Shaping a minibinder against a DksA/TraR zinc finger protein

A lone tryptophan sits in a loop of the target, a zinc finger DksA/TraR C4-type domain-containing protein from Catellatospora. It belongs to a mostly helical site that mixes nonpolar side chains with arginines, glutamates and glutamines.

Target sequence: MNAEGETMTPETDAVDLTDLGRMLRQRHDDTAEQLRGLREQTGSVLAGESGSGDAADVGTLAVESSEQAALAAALAEQLARLRAAVARLDAGTFGVCERCGKQVPPVRLQVMPWVTHCVPCQSAAEKRR

Starting minibinder, 89 residues: QSILILIEALRKSVDGAGDEKDILKLYKKAQKMLNKFEKEEDAAAAAAGAGAERARRRRRIKKILFQLLIDGILEEAFKKVEEEEKKKQ

Computed backbone of the complex, before any changes:
Amino acid sequence: MNAEGETMTPETDAVDLTDLGRMLRQRHDDTAEQLRGLREQTGSVLAGESGSGDAADVGTLAVESSEQAALAAALAEQLARLRAAVARLDAGTFGVCERCGKQVPPVRLQVMPWVTHCVPCQSAAEKRR
Amino acid sequence: QSILILIEALRKSVDGAGDEKDILKLYKKAQKMLNKFEKEEDAAAAAAGAGAERARRRRRIKKILFQLLIDGILEEAFKKVEEEEKKKQ
């Protein structure tokens, strides 16, 4: 039983690669929209849309703008990773380990779609480093 | 707030997770929490009326921050799985 009432399918917790690809594209689009909205918000503040405030308000807006810039940088980095994963999806290599050719576990791909190696190959590569 | 308490509980649950299925369950729970947070903030913004722009700014920032926190916690959990596999090799 789940808190929201209903699942999408009667199947187990397994998720196939078609569903993962759809989820990846949605996550990419959502992240891009978040970044776009954050940049638009920051640009509006810097352009002076709220420019009738007193000195204390101006100082608060400046601090908020710096924090929003840091969040935008973090989102942009995340978006770049998602874009690379979408490129692999379009190329037909999404979910395939680049070293051994085995399928990356679907549960890992759902959370971190930018991974390019299965767990053993990833661990082996990090051991050599 | 209640989402901060749930994020702290997520962090503690990650310490006890033994496999990637456990991590996926935590990810799904975290996404449901974020969806509920978004709905609550939308309702609060509608009720606020006159402060809508500042409320929208705060809502956008909180949502982004919580998503980045959730992503980071879960990536760290998967790194622990990789490190355990490294010991076997």

Every effect described here rests on a model's rating of a predicted interface, so structures and outcomes alike are computed, not measured. Each step makes three changes in the parent sequence, the best binder so far. The binder meets the target mainly through its long third helix, with help from its second.

Q: In step 1, what follows from Glu20Val in helix 2 with Arg54His and Arg60Gln in helix 3? Binder Glu20 and Arg54 form salt bridges with target Arg108 and Glu64, respectively, while binder Arg60 lies against target Gly37 and Leu38 and hydrogen-bonds to Gln41.

A: Computed binding goes down, and the parent stays. Val20 rests on target Val107, His54 and Gln60 only graze the target, and the binder shifts. Losing several polar contacts at once may be the cause.

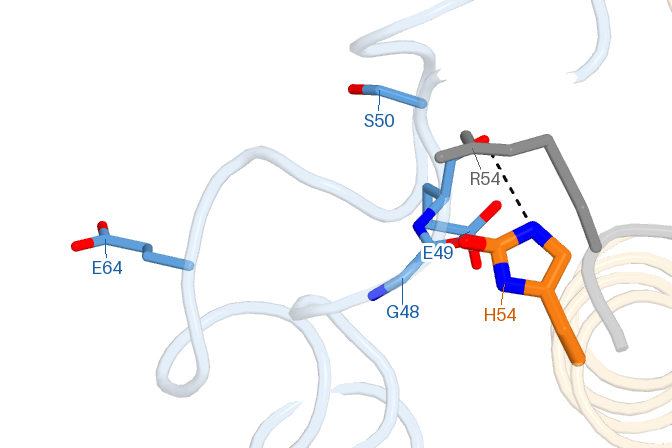
Arg54His is shown near target Ser50 and Glu64, with the old side chain gray, the new one orange and target residues blue. Dashes in these pictures mark polar contacts in a single prediction; the text counts only contacts that most of the models share.

Q: How does step 2 fare with Asp71Tyr, Val81Ser and Glu82Lys in helix 3? Asp71 pairs with target Arg27 and hydrogen-bonds to Gln78. Val81 brushes target Arg108, while Glu82 forms a salt bridge with it, contacts target Gln122 and Ser123, and lies near Glu126.

A: The variant is predicted to bind far more weakly and is dropped. Its placement is too uncertain to read contacts, but a bulky ring at 71 or a positive charge facing target Arg108 could be responsible.

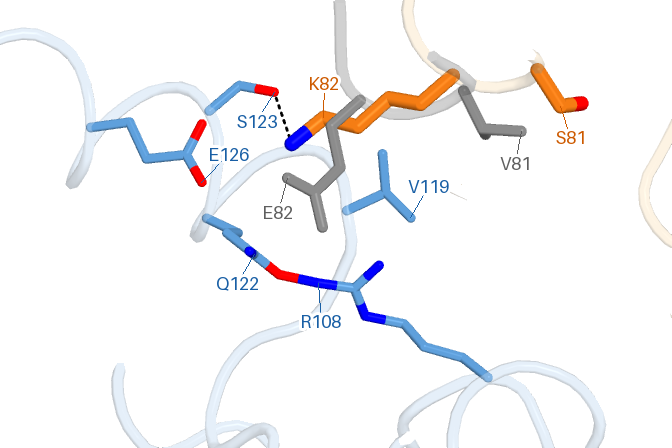
Glu82Lys and Val81Ser are shown with target Arg108, Gln122, Ser123 and Glu126.

Q: Step 3 combines Lys28Arg and Lys32Ile in helix 2 with Arg57Tyr in helix 3. Lys28 skims target Gln110, Lys32 has no regular partner, and Arg57 touches target Gln41 and pairs with Glu64. What happens?

A: The set is predicted to be deleterious and is not kept. Tyr57 meets target Gln41, Thr42 and Val45, hydrogen-bonding to Thr42, while the other two add no contact. These gains may not repay the lost salt bridge and packing lost farther along helix 3.

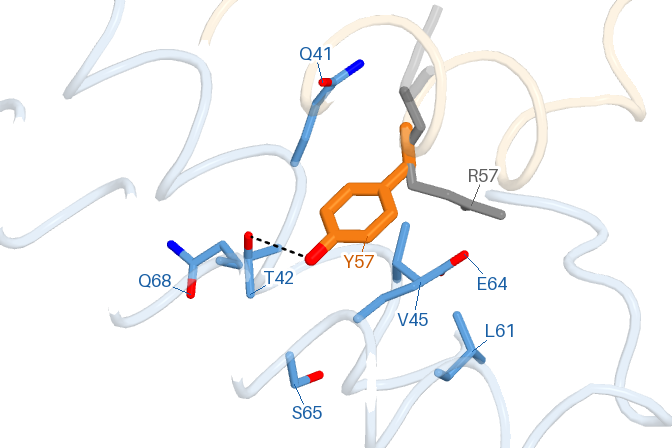
Arg57Tyr is shown with target Gln41, Thr42, Val45 and Glu64.

Q: What do Lys28Glu, Glu75Phe and Glu85Met do in step 4? Lys28 grazes target Gln110. In helix 3, Glu75 pairs with target Arg81 and lies against Met112 and Trp114, while Glu85 touches target Val119 and Ser123.

A: Computed binding falls sharply, so the parent stands. No reliable pose emerges. Phenylalanine may be a poor substitute for an acid beside target Arg81, though its effect is not isolated.

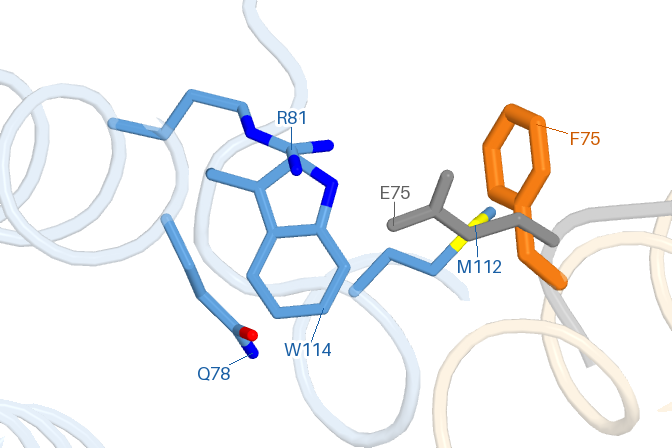
Glu75Phe is shown with target Arg81, Met112 and Trp114.

Q: Step 5 makes Leu68Met, Glu75Asp and Lys86Gln in helix 3. Leu68 lightly contacts target Leu71, Ala74 and Leu75, Glu75 pairs with target Arg81, and Lys86 rests on target Lys127. What is the effect?

A: It is predicted to be neutral, and the parent is retained. Met68 sits more snugly on the same residues, Asp75 keeps target Met112 but loses Arg81 and Trp114, and Gln86 disengages. Better packing may offset the losses.

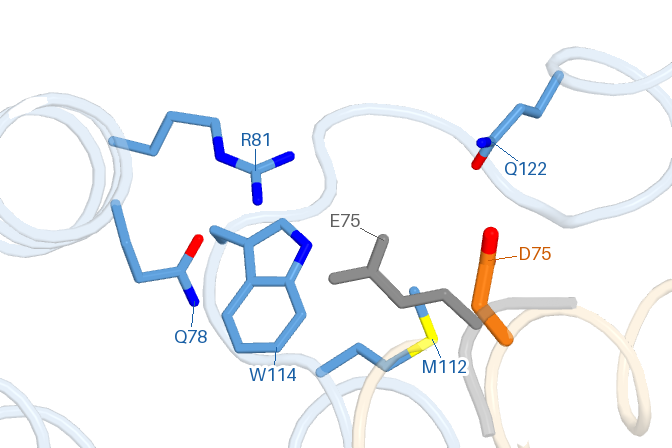
Glu75Asp is shown with target Arg81, Met112 and Trp114.

Q: How does step 6 turn out, with Glu20Asp, Glu53Gln and Arg54Met? Glu20 pairs with target Arg108 and Arg54 with target Glu64, while Glu53 in helix 3 has no lasting contact.

A: Computed binding holds about level, and the changes are left behind. Asp20 preserves its salt bridge and touches target Val107, while Gln53 and Met54 find no partner. The bridge from position 54 appears dispensable here.

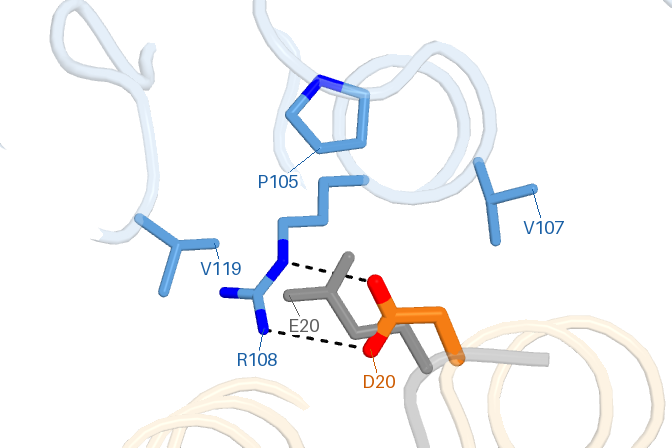
Glu20Asp is shown with target Val107 and Arg108.

Q: Step 7 brings Arg60Leu, Ile61Gln and Glu82Asp to helix 3. Arg60 contacts target Gly37, Leu38 and Gln41, Ile61 lies on target Gln68 and Leu71, and Glu82 pairs with target Arg108 near Glu126. What results?

A: This design is predicted to bind more tightly and becomes the parent sequence. Leu60 keeps target Gly37, Gln61 keeps both neighbors, and Asp82 settles on target Val119. Binder Lys21 gains a salt bridge to target Asp13, and binder Tyr27 a hydrogen bond to target Arg27. The shorter acid may ease repulsion from target Glu126, but no single change can be credited.

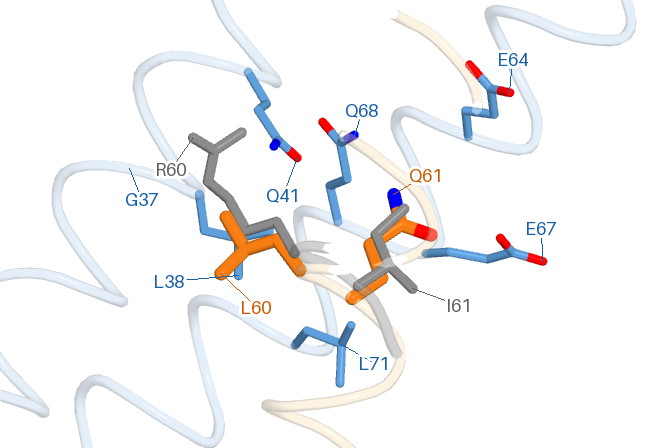
Ile61Gln and Arg60Leu are shown with target Gly37, Gln41, Gln68 and Leu71.

Q: What comes of Glu20Phe, Ile64Trp and Phe78Glu in step 8? Glu20 pairs with target Arg108. In helix 3, Ile64 nestles among target Gln34, Leu38, Leu71 and Leu75, and Phe78 covers target Arg108, Val111 and Met112.

A: They are predicted to destabilize the complex greatly and are discarded. The binder cannot be placed with confidence. Tryptophan may overfill the space at 64, and glutamate at 78 would put charge against a largely nonpolar patch.

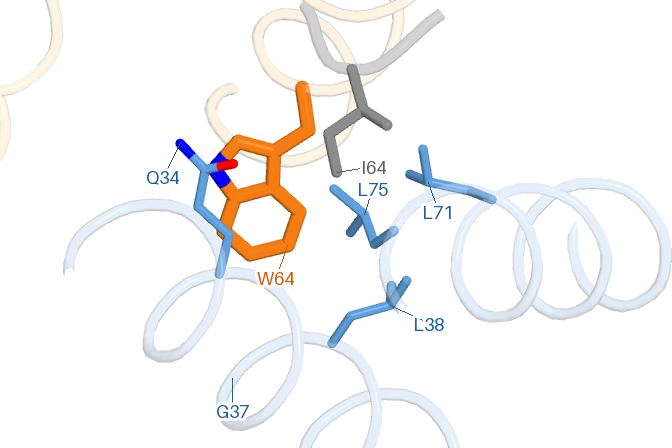
Ile64Trp is shown with target Gln34, Leu38, Leu71 and Leu75.

Q: Step 9 tries Tyr27Ser, Leu60Asn and Glu84Leu. Tyr27 in helix 2 hydrogen-bonds to target Arg27 and touches Val111, Leu60 meets target Gly37, and Glu84 in helix 3 has no partner. How does it compare?

A: Expected affinity is about the same, so the parent remains. Ser27 still reaches target Val111, while Asn60 and Leu84 make no lasting contact. The lost hydrogen bond and the contact at 60 seem to contribute little here.

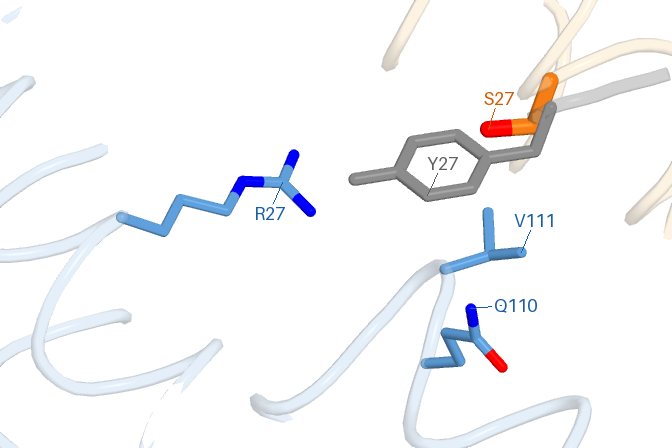
Tyr27Ser is shown with target Arg27, Gln110 and Val111.

Q: What follows in step 10 from Asp71Asn, Lys79Thr and Lys87Ala in helix 3? Asp71 pairs with target Arg27 and hydrogen-bonds to Gln78, and neither lysine engages the target steadily.

A: They are expected to reduce affinity and are set aside. Asn71 only brushes its former partners, Thr79 and Ala87 stay unengaged, and binder Arg54 loses its bridge to target Glu64. Weaker charge pairing is a possible cause.

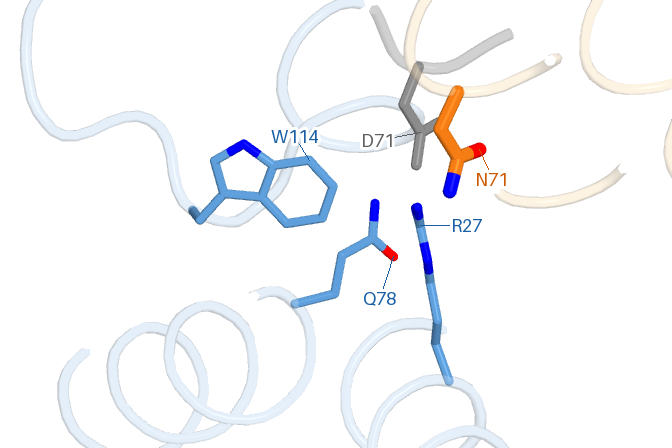
Asp71Asn is shown with target Arg27, Gln78 and Trp114.

Q: Step 11 puts Arg58Gln, Gln61Leu and Glu75Phe into helix 3. Arg58 pairs with target Glu67, and Gln61 lies on target Gln68 and Leu71. Glu75 pairs with target Arg81, touches Met112 and hydrogen-bonds to Trp114. What happens?

A: The design is predicted to bind much more weakly and is dropped, with no dependable pose. Glu75Phe is shared with step 4, which makes it a suspect, although removing the charge at 58 could also matter.

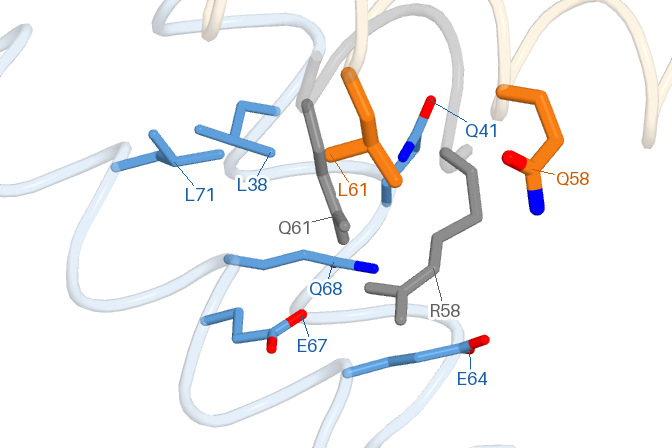
Gln61Leu and Arg58Gln are shown with target Glu67, Gln68 and Leu71.

Q: How do Lys21Gln, Arg59Lys and Asp71Asn fare in step 12? Lys21 in helix 2 pairs with target Asp13, Arg59 in helix 3 has no regular partner, and Asp71 engages target Arg27 and Gln78.

A: Computed binding goes up, and all three enter the parent sequence. Gln21 skims target Asp13 and Val107, Lys59 stays unengaged, and Asn71 hydrogen-bonds to target Arg27. That bond is absent in step 10, suggesting that asparagine's value depends on the accompanying changes.

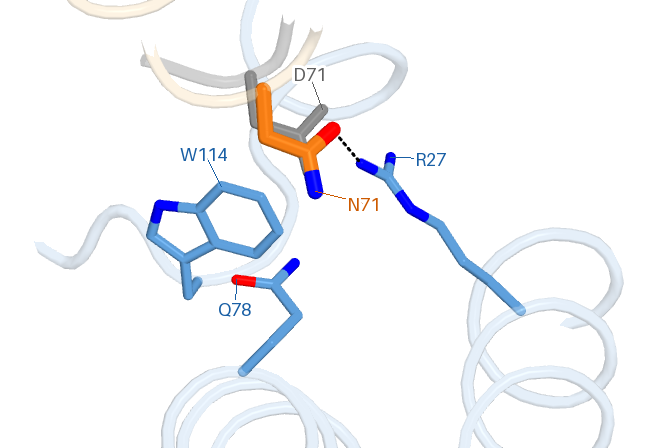
Asp71Asn is shown with target Arg27, Gln78 and Trp114.

Q: Step 13 makes Leu24Phe, Arg54Glu and Phe78Leu. Leu24 in helix 2 rests on target Val107 and Gln110, Arg54 pairs with target Glu64, and Phe78 covers target Arg108, Val111 and Met112. What is the effect?

A: The combination is predicted to be deleterious and is not carried forward. Phe24 and Leu78 keep the same neighbors, Glu54 disengages, and binder Tyr27 and Asn71 lose their hydrogen bonds to target Arg27. Altered side-chain sizes may spoil the fit, and target Glu64 may repel the new acid.

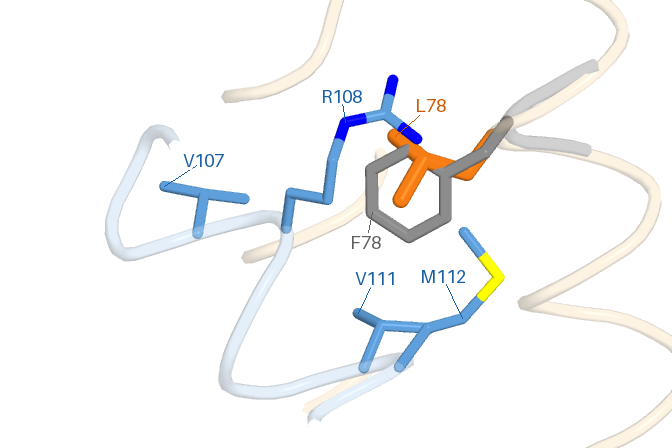
Phe78Leu is shown with target Val107, Arg108, Val111 and Met112.

Q: What do Tyr27Ser, Arg54Pro and Lys86Arg do in step 14? Tyr27 contacts target Arg27 and Val111, Arg54 pairs with target Glu64, and Lys86 lies near the like charge of target Lys127.

A: Computed binding goes down, leaving the parent in place. Ser27 scarcely reaches target Val111, Pro54 has no partner, and Arg86 hydrogen-bonds to target Ser123 while remaining near Lys127. Since serine at 27 and methionine at 54 are tolerated earlier, proline distorting the helix is plausible, though Arg86 may contribute.

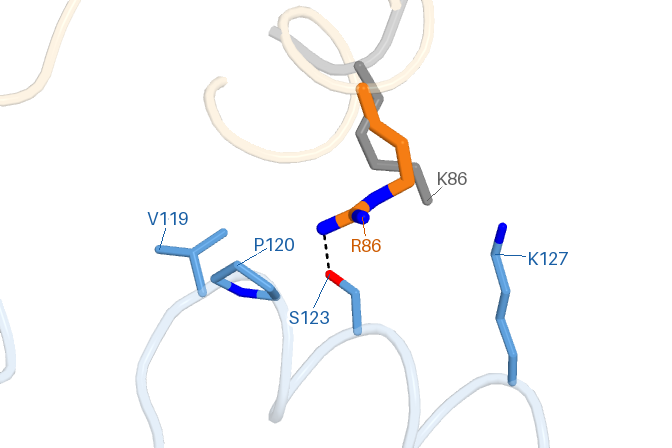
Lys86Arg is shown with target Ser123 and Lys127.

Q: Step 15 places Gly72Glu, Leu74Phe and Lys79Ile in helix 3. Leu74 touches target Val111, while Gly72 and Lys79 make no lasting contact. What results?

A: The changes are predicted to stabilize the complex and join the parent sequence. Phe74 keeps target Val111, Ile79 reaches target Gln122, and binder Phe78 adds target Val107. Glu72 has no partner but may favor a helix more than glycine does. Together these may outweigh the contacts lost between binder Glu20 and target Arg108 and between binder Glu75 and target Trp114.

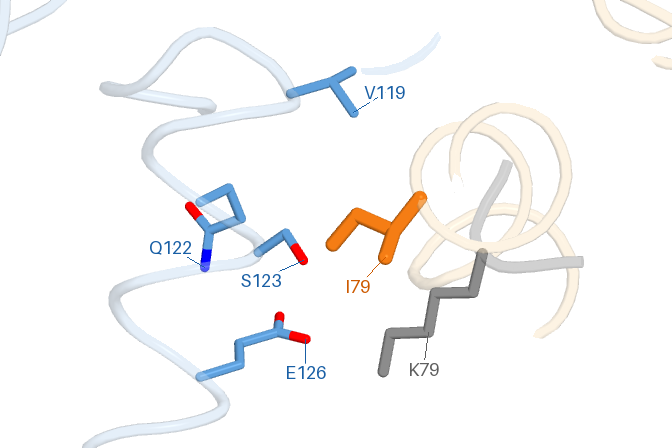
Lys79Ile is shown with target Val119, Gln122, Ser123 and Glu126.

Q: How does step 16 turn out, with Asp15Pro in helix 1, Ala50Gly in a loop, and Lys86Arg? None of the old residues now contacts the target steadily.

A: The set is expected to reduce affinity greatly and is discarded. Pro15 and Gly50 remain unengaged, and Arg86 lies against target Lys127. Salt bridges to target Arg108 return, but binder Asn71, Phe74 and Ile79 lose their packing on target Trp114, Val111 and Gln122, respectively. Proline and glycine may also unsettle the fold.

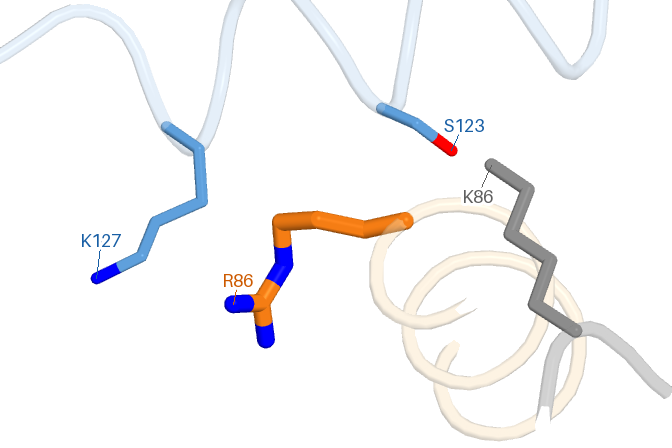
Lys86Arg is shown with target Ser123 and Lys127, the old binder overlaid on the new pose.

Q: Step 17 combines Gly18Val in a loop with Glu20Ala and Lys36Asn in helix 2. Glu20 grazes target Pro105, Val107 and Val119, and the others have no regular partner. What happens?

A: The variant is predicted to bind more weakly, so the parent stays. Of the new residues, only Ala20 brushes the target, at Val107. Binder Asn71 and Ile79 lose packing despite gains at binder Glu75 and Asp82, so the effect may be indirect.

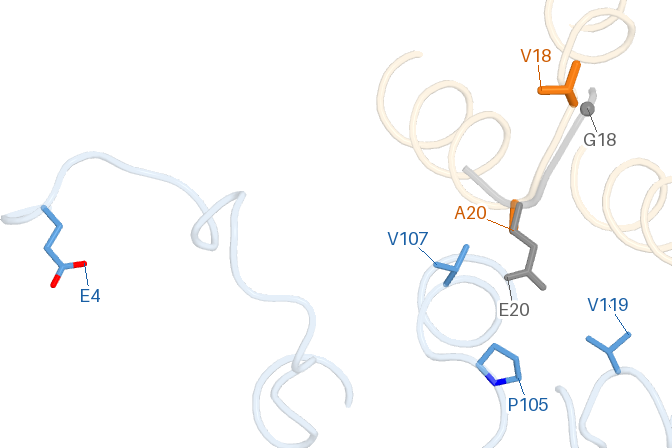
Glu20Ala and Gly18Val are shown with target Pro105, Val107 and Val119.

Q: What comes of Ile5Asp in helix 1, Glu40Val in helix 2, and Lys86Arg in step 18? None of the old residues has a lasting target contact.

A: Computed binding declines, and the changes are not kept. Asp5 and Val40 stay unengaged, and Arg86 skims target Ser123. The packing lost in step 16 is lost again. Their shared Lys86Arg may be involved, but its own contacts do not explain the result.

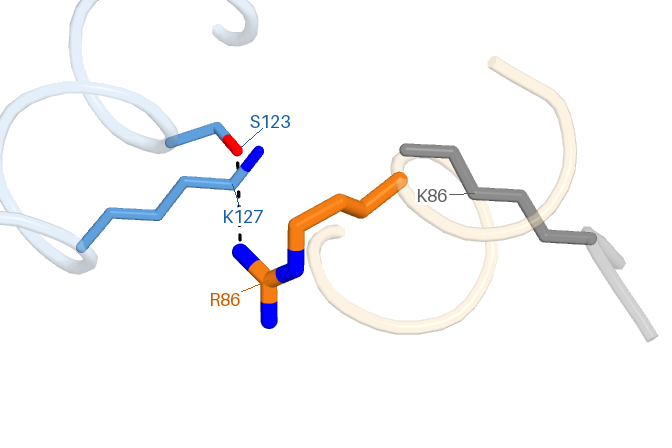
Lys86Arg is shown with target Ser123 and Lys127, the old binder overlaid on the new pose.

The best design comes from step 15 and carries the changes of steps 7, 12 and 15. It is predicted to bind far more tightly than the starting binder, with a confidently modelled interface.

Final sequence: QSILILIEALRKSVDGAGDEQDILKLYKKAQKMLNKFEKEEDAAAAAAGAGAERARRRKLQKKILFQLLINEIFEEAFIKVDEEEKKKQ

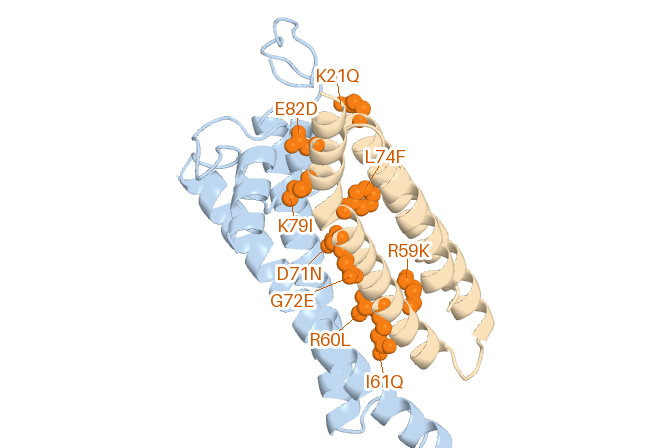
The final complex is shown with the target pale blue, the binder pale orange and side chains that differ from the start as orange spheres.

The predictions favor a long helix spanning two nonpolar patches. On one, binder Ile64, Leu65 and Leu68 supply aliphatic side chains to target Leu38, Leu71, Ala74 and Leu75. On the other, binder Leu24, Tyr27, Phe74 and Phe78 cover the area around target Val107, Val111 and Met112. Nearby, binder Ile79 meets target Gln122, and the short Asp82 meets target Val119.

Around this packing, the favored design has binder Arg57 and Arg58 facing target Glu64 and Glu67, a small hydrogen-bonding residue at 71 beside target Arg27 and Trp114, and an acid at 75 near target Arg81. Salt bridges from binder positions 20 and 54 appear optional. Although no change is tested alone, the predictions argue against aromatic rings at binder positions 57, 64, 71 and 75, replacing Phe78, lysine at 82, arginine at 86, and proline within the helices.